Q: The target is the competence protein ComFB from Bacillota: MVVNYMEEIVENYLNNVLKTDKTYADTCKCSSCMDDMMAKALNNLKPYYITTKKGEIFAEYSSLETQHQAEVITEVIKAIEFVTKNKKHQ

The starting binder is a nanobody, numbered sequentially: QVQLVETGGGLVQAGGSLRLSCVASGGLSSVVLAGWFRQAPGKERDFVAGIDIRGGFTYYQDSVKGRFTISRDNAKNTVYLQMNSLKPEDTAVYYCKALDNVDPERGRYDDVWGRGTLVTVSS

Structure prediction before any mutation:
Amino acid sequence: MVVNYMEEIVENYLNNVLKTDKTYADTCKCSSCMDDMMAKALNNLKPYYITTKKGEIFAEYSSLETQHQAEVITEVIKAIEFVTKNKKHQ
Amino acid sequence: QVQLVETGGGLVQAGGSLRLSCVASGGLSSVVLAGWFRQAPGKERDFVAGIDIRGGFTYYQDSVKGRFTISRDNAKNTVYLQMNSLKPEDTAVYYCKALDNVDPERGRYDDVWGRGTLVTVSS
Repeated sequence: MVVNYMEEIVENYLNNVLKTDKTYADTCKCSSCMDDMMAKALNNLKPYYITTKKGEIFAEYSSLETQHQAEVITEVIKAIEFVTKNKKHQ
Repeated sequence: QVQLVETGGGLVQAGGSLRLSCVASGGLSSVVLAGWFRQAPGKERDFVAGIDIRGGFTYYQDSVKGRFTISRDNAKNTVYLQMNSLKPEDTAVYYCKALDNVDPERGRYDDVWGRGTLVTVSS
């Protein structure tokens, strides 16, 4: 099965930033805003397609997440700010 | 415009400590993220540590977790990297980087780099 591993990484960092960074405590976290943040971040990151079998991705998953940490966090922060500035509700 | 100047590099023996400073002329008020990268001879520039300037959230490369600490002093417009328990493999030119939000209305960002400061860890 082919999956874009970057989706897992971005989702994990987006959730962690929104939960722990006080700058974004009031950021809207509804499903539409979360989908918009995910899409914005992923469109600015190269996809990393991998082939998987159940259980084989855990070690590679950990290593790849570390390798991309700085660039993913950068695009996650940009995405939060973009969606917050351009949100259509409230 | 933000400009970055690193200081604090030098020669240190393994197990020793150094503190790097990165002074942002023009200030940190428009800077969203700052961080440290390093480049050993013949290698690509690698991430070391980062900080969200406003919220103070920090993140680290696995090989430096527990040994290095990134911090900032917004009153001094300075980002720090405290490096403890240094190893010869930490030898590199260390660069400060800032993500500067240069056009908040359009969401435009510049990556700003310092010139680097050499850290040499001898055995």

All structures and changes in binding here come from computation rather than measurement.

How does L33→I alter the interaction? The binder's L33, in CDR1, packs against the target's T74 and I77.

A: The predicted interaction is diminished, so leucine stays. Isoleucine touches the same residues, so the contacts don't explain the loss.

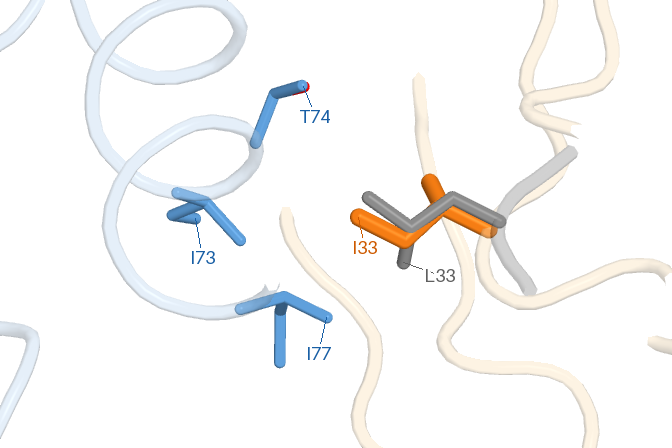
L33→I near target I73, T74 and I77, with the old side chain gray, the new one orange and target residues blue. Dashes in these pictures mark polar contacts in a single prediction; the description keeps to bonds found in a majority of the models.

Q: Is binding impaired by D52→I? This CDR2 aspartate sits near the target's like-charged D21.

A: Not at all; predicted binding is enhanced, and this becomes the working design. I52 packs against target V17, D21, Y24 and I77. Binder F57 gains contact with N16 and a backbone hydrogen bond to D21, while binder R54 loses its salt bridge to E81. Relieving repulsion and filling a largely hydrophobic patch probably outweigh that loss.

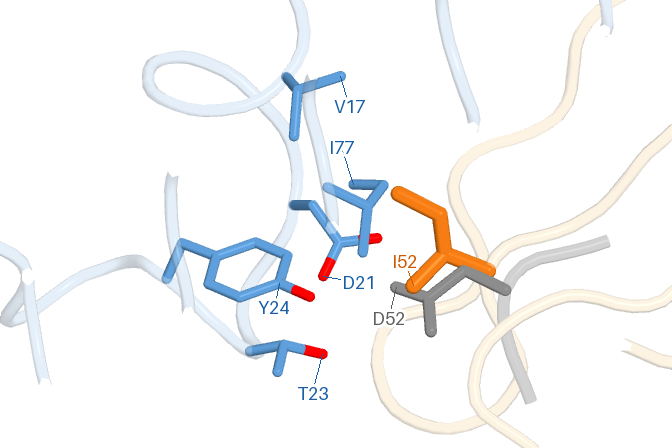
D52→I near target V17, D21, Y24 and I77.

Q: Is the effect of L33→W on affinity positive, negative or null? The leucine lies against target T74 and I77.

A: Strongly negative, by prediction. No reliable bound arrangement emerges; tryptophan may be too bulky against this helix.

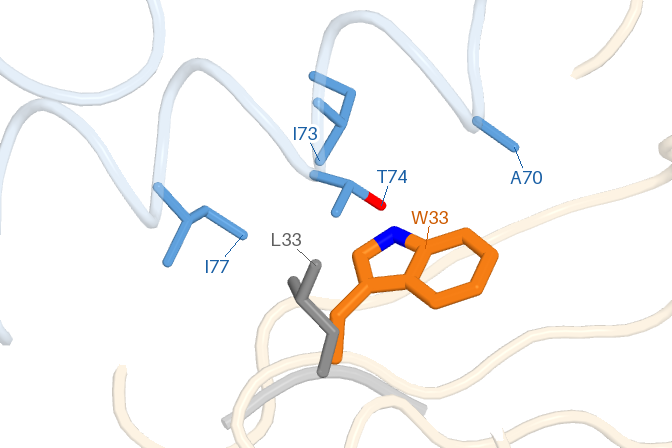
L33→W near target A70, I73, T74 and I77.

Q: Does G55→L push affinity up or down? This CDR2 glycine's backbone hydrogen-bonds to target T23.

A: Sharply down, in the predictions, with no convincing placement of the binder. This spot may need glycine's flexibility or small size.

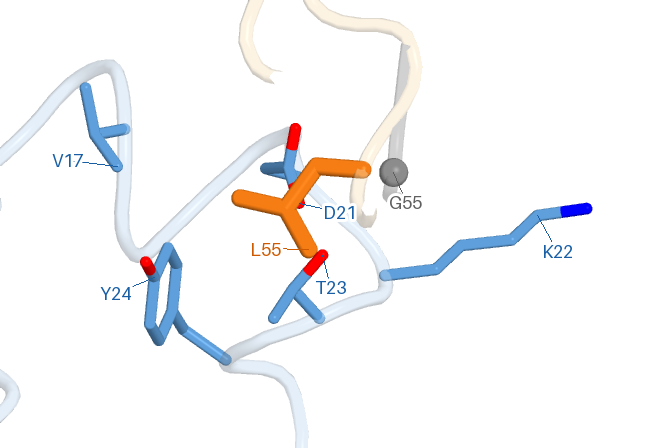
G55→L laid onto the earlier design's pose, near target D21, K22 and T23.

Q: How do F57→L and N101→R together alter the interaction? F57 in CDR2 contacts target N16, V17, T20 and D21, while N101 in CDR3 only grazes E81.

A: The predicted interaction is enhanced, and both changes enter the working design. L57 keeps the V17 contact and the packing and backbone bond with D21, while R101 forms a salt bridge with E81.

Elsewhere, binder V32 takes over target I77 from L33, binder Y59 trades Q69 for Y13, binder P104 packs against K85, and binder D62 loses its hydrogen bond to T66. The new charge pair plausibly helps, but neither change is tested alone here.

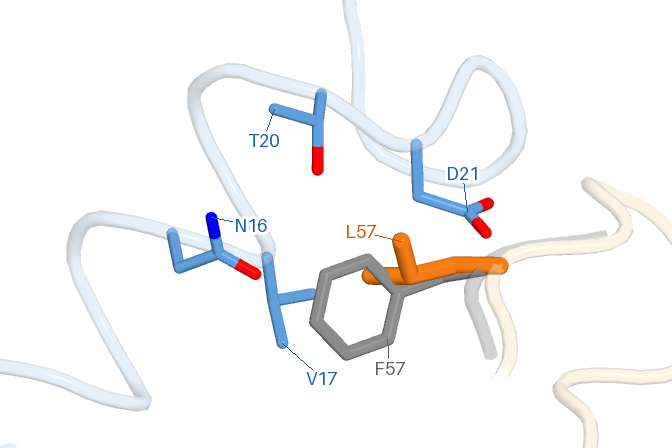
F57→L near target N16, V17, T20 and D21.

Q: Is binding impaired by D100→E? This CDR3 residue has no lasting contact with the target.

A: No, predicted binding is enhanced, and E100 joins the working design. It makes no lasting contact either, so the contacts leave the gain unexplained.

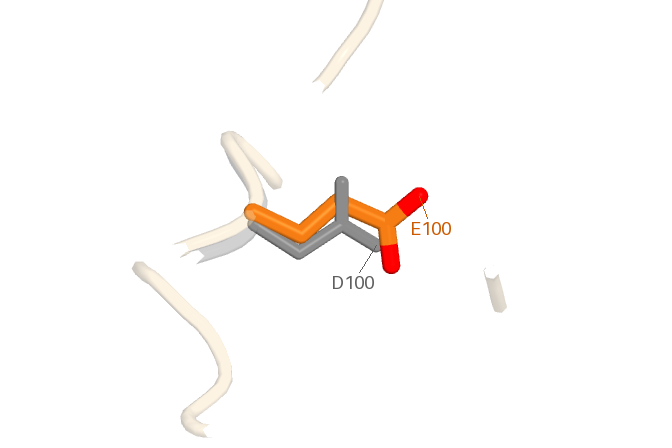
D100→E, with no target residue close enough to be drawn.

Q: Is the effect of G107→N positive, negative or null? This CDR3 glycine just brushes target F82.

A: Essentially null for predicted affinity, so glycine stays. Asparagine rests against target K40 and F82, but that added contact apparently brings little.

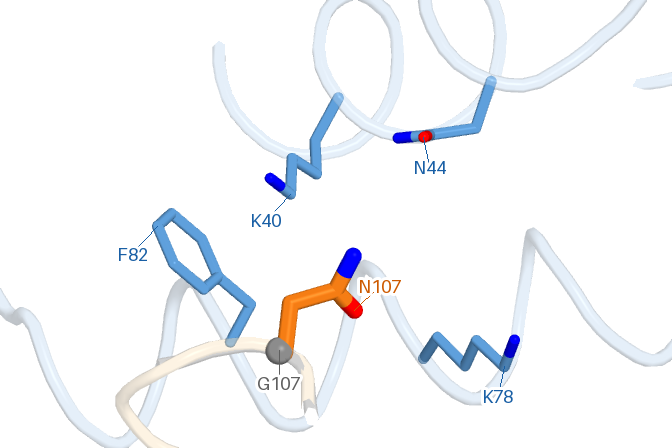
G107→N near target K40 and F82.

Q: Do I52→V and E105→R push affinity up or down? I52 contacts target V17, D21, Y24 and I77; E105 in CDR3 packs against K85 and makes a backbone hydrogen bond with N86.

A: Down, by prediction. V52 reaches only D21, while R105 keeps glutamate's contacts. Lost hydrophobic packing is a likely cause, though placing arginine beside the target's positive K85 could contribute.

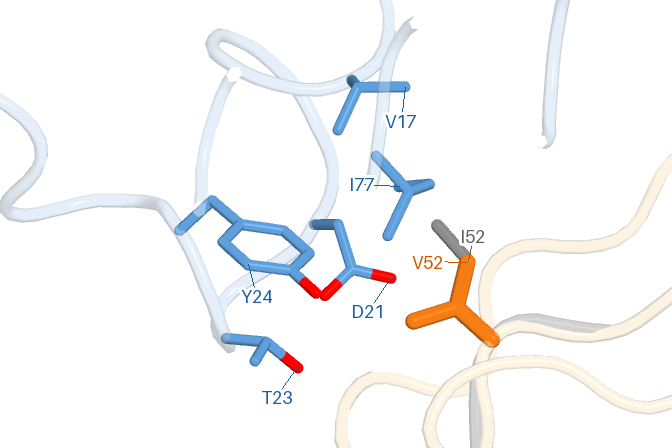
I52→V near target V17, D21, Y24 and I77.

Q: How does I52→V paired with E105→D alter the interaction, starting from those same contacts?

A: The predicted interaction is greatly diminished. V52 again touches only D21. D105 forms a salt bridge with target K85 but loses the N86 bond, and binder V32 and P104 lose their contacts with I77 and K85. Since both variants share valine, the steeper fall points to aspartate, whose shorter side chain may pull CDR3 out of position.

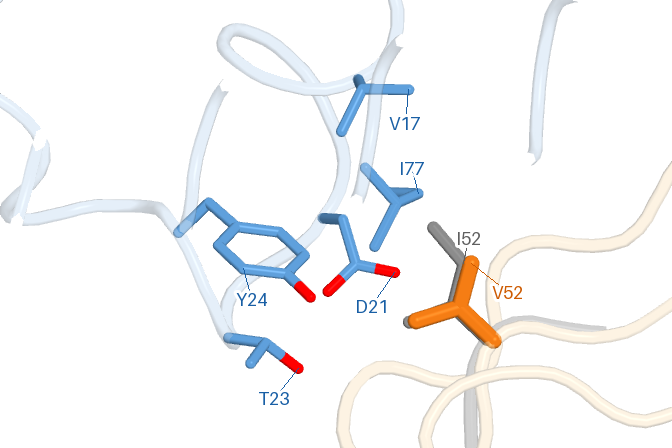
I52→V near target V17, D21, T23, Y24 and I77.

Q: Is binding impaired by R101→K? The arginine forms a salt bridge with target E81.

A: Yes, predicted binding is severely impaired. Lysine holds no stable contact, binder Y109 loses its hydrogen bond to E81, and binder P104 comes off K85. Charge alone seems insufficient; arginine's longer reach and broad guanidinium group may anchor the loop.

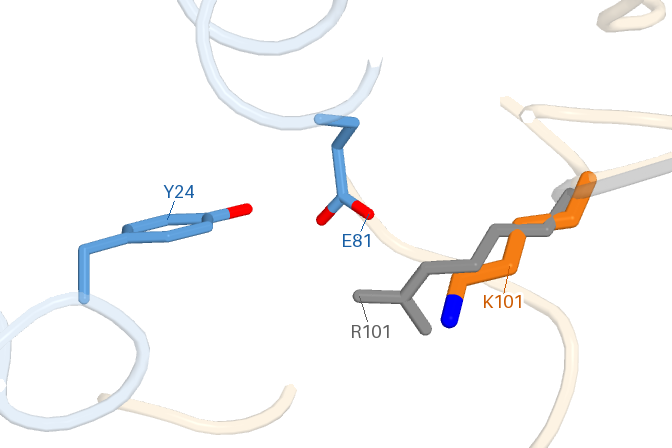
R101→K near target Y24 and E81.

Q: Is the joint effect of Y59→N and P104→T positive, negative or null? Y59 in CDR2 lies against target Y13 and I73, and P104 in CDR3 against K85.

A: Negative for predicted affinity. N59 keeps both partners and adds a hydrogen bond to Y13, while T104 only skims E81, F82 and K85. Losing either the aromatic surface or proline's rigidity could be responsible.

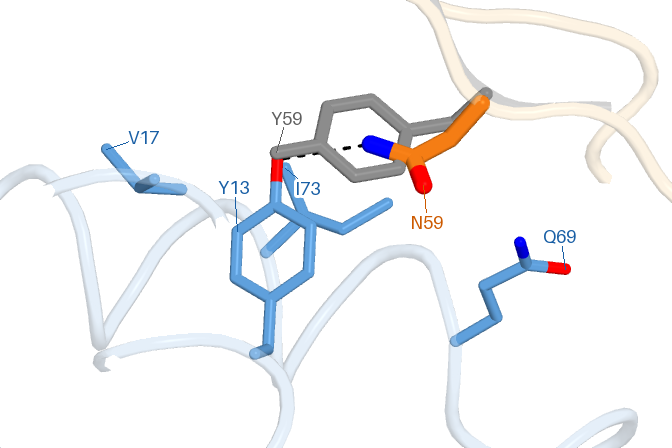
Y59→N near target Y13 and I73.

Q: Do P104→G and Y109→F push affinity up or down? P104 rests on target K85; Y109 in CDR3 packs against K78 and hydrogen-bonds to E81.

A: The predictions say down. G104 hardly reaches the target, and F109 packs against K78 and E81 but lacks the hydroxyl for that bond. Binder Q61 gains contact with target T66. A looser loop, the missing bond or both may be the cause.

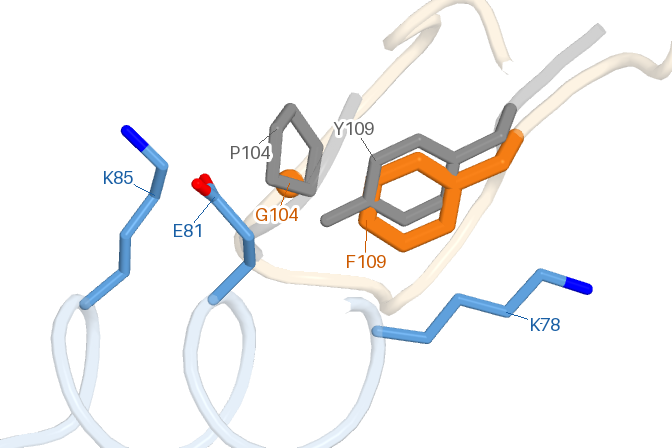
P104→G and Y109→F near target K78, E81 and K85.

Q: How do G55→R and R101→H alter the interaction? G55 makes the backbone bond to target T23, and R101 the salt bridge to E81.

A: The predicted interaction is greatly diminished, and no dependable bound pose emerges. Replacing either residue alone was already costly, so both changes could contribute.

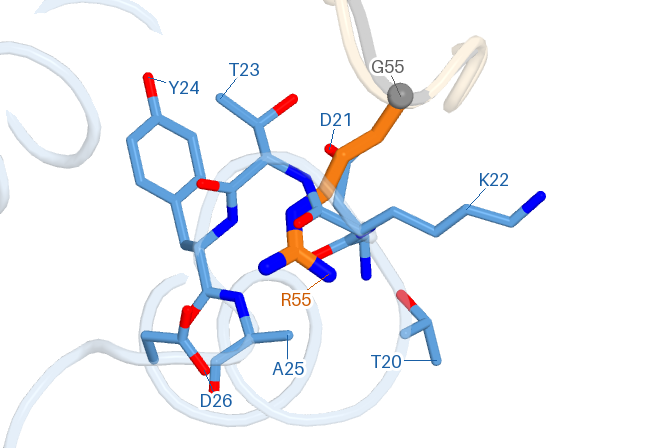
G55→R laid onto the earlier design's pose, near target D21, T23 and Y24.

Q: Is binding impaired by R54→I with Y109→R? R54 in CDR2 lies against target T23, while Y109 engages K78 and E81.

A: Yes, severely, by prediction. The binder adopts a different pose, with I54 against target E11, N12 and N15 and R109 making no stable contact. Arginine might be repelled by the target's K78, but the two effects can't be separated.

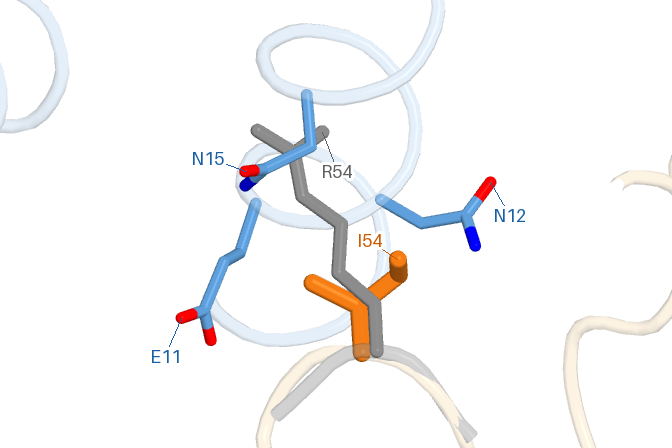
R54→I near target E11, N12 and N15, with the old binder laid onto the new pose.

Q: Is the effect of V32→N with E105→Y positive, negative or null? V32 in CDR1 touches target I77, and E105 contacts K85 and N86.

A: Strongly negative for predicted affinity. N32 keeps I77 and adds a hydrogen bond to target E81, while Y105 keeps glutamate's contacts. That doesn't explain the drop, though a polar amide may suit I77 poorly.

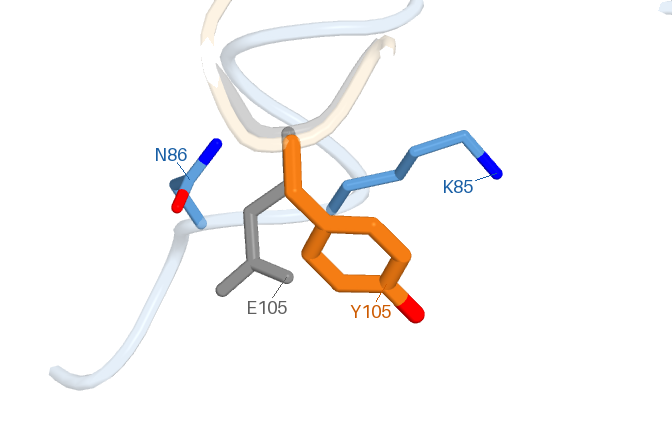
E105→Y near target K85 and N86.

Q: Do E105→Q and R106→L push affinity up or down? E105 contacts target K85 and N86, while R106 in CDR3 only brushes F82.

A: Neither direction, the predictions suggest, so the working design stands. The contacts are unchanged, and neither charge appears essential, at least when both go together.

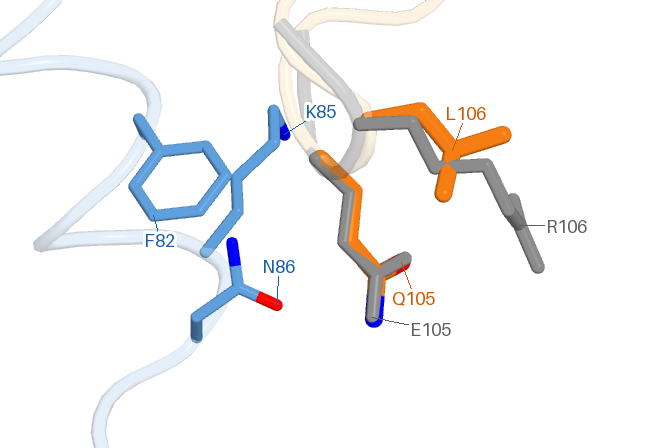
E105→Q and R106→L near target F82, K85 and N86.

Q: Which design is best overall?

A: The one carrying D52→I, F57→L, D100→E and N101→R, predicted to bind far better than the start, with a confidently modelled interface: QVQLVETGGGLVQAGGSLRLSCVASGGLSSVVLAGWFRQAPGKERDFVAGIIIRGGLTYYQDSVKGRFTISRDNAKNTVYLQMNSLKPEDTAVYYCKALERVDPERGRYDDVWGRGTLVTVSS

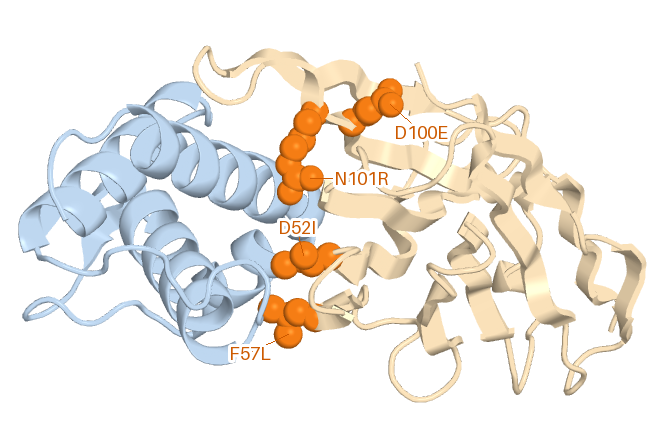
The whole final complex, with the target pale blue, the binder pale orange and side chains that differ from the start as orange spheres.

Q: What does this target want from a binder?

A: The predictions favor isoleucine at binder position 52, filling the patch of target V17, Y24 and I77, and arginine at 101, pairing with target E81. They favor leucine at 33 against target I73 and T74, glycine at 55 beside T23 and, for unclear reasons, glutamate at 100.

Paired changes give more tentative support to binder V32, L57, Y59, P104 and Y109, which supply packing and, from Y109, a hydrogen bond to E81. Binder F37 and F47 against target A70, and L99 against T74 and K78, also contribute contacts but are untested.

The predictions argue against an acid at 52 near target D21, bulk at 33 or 55, lysine at 101 and probably aspartate at 105. An added hydrogen bond or salt bridge does not by itself ensure better predicted binding.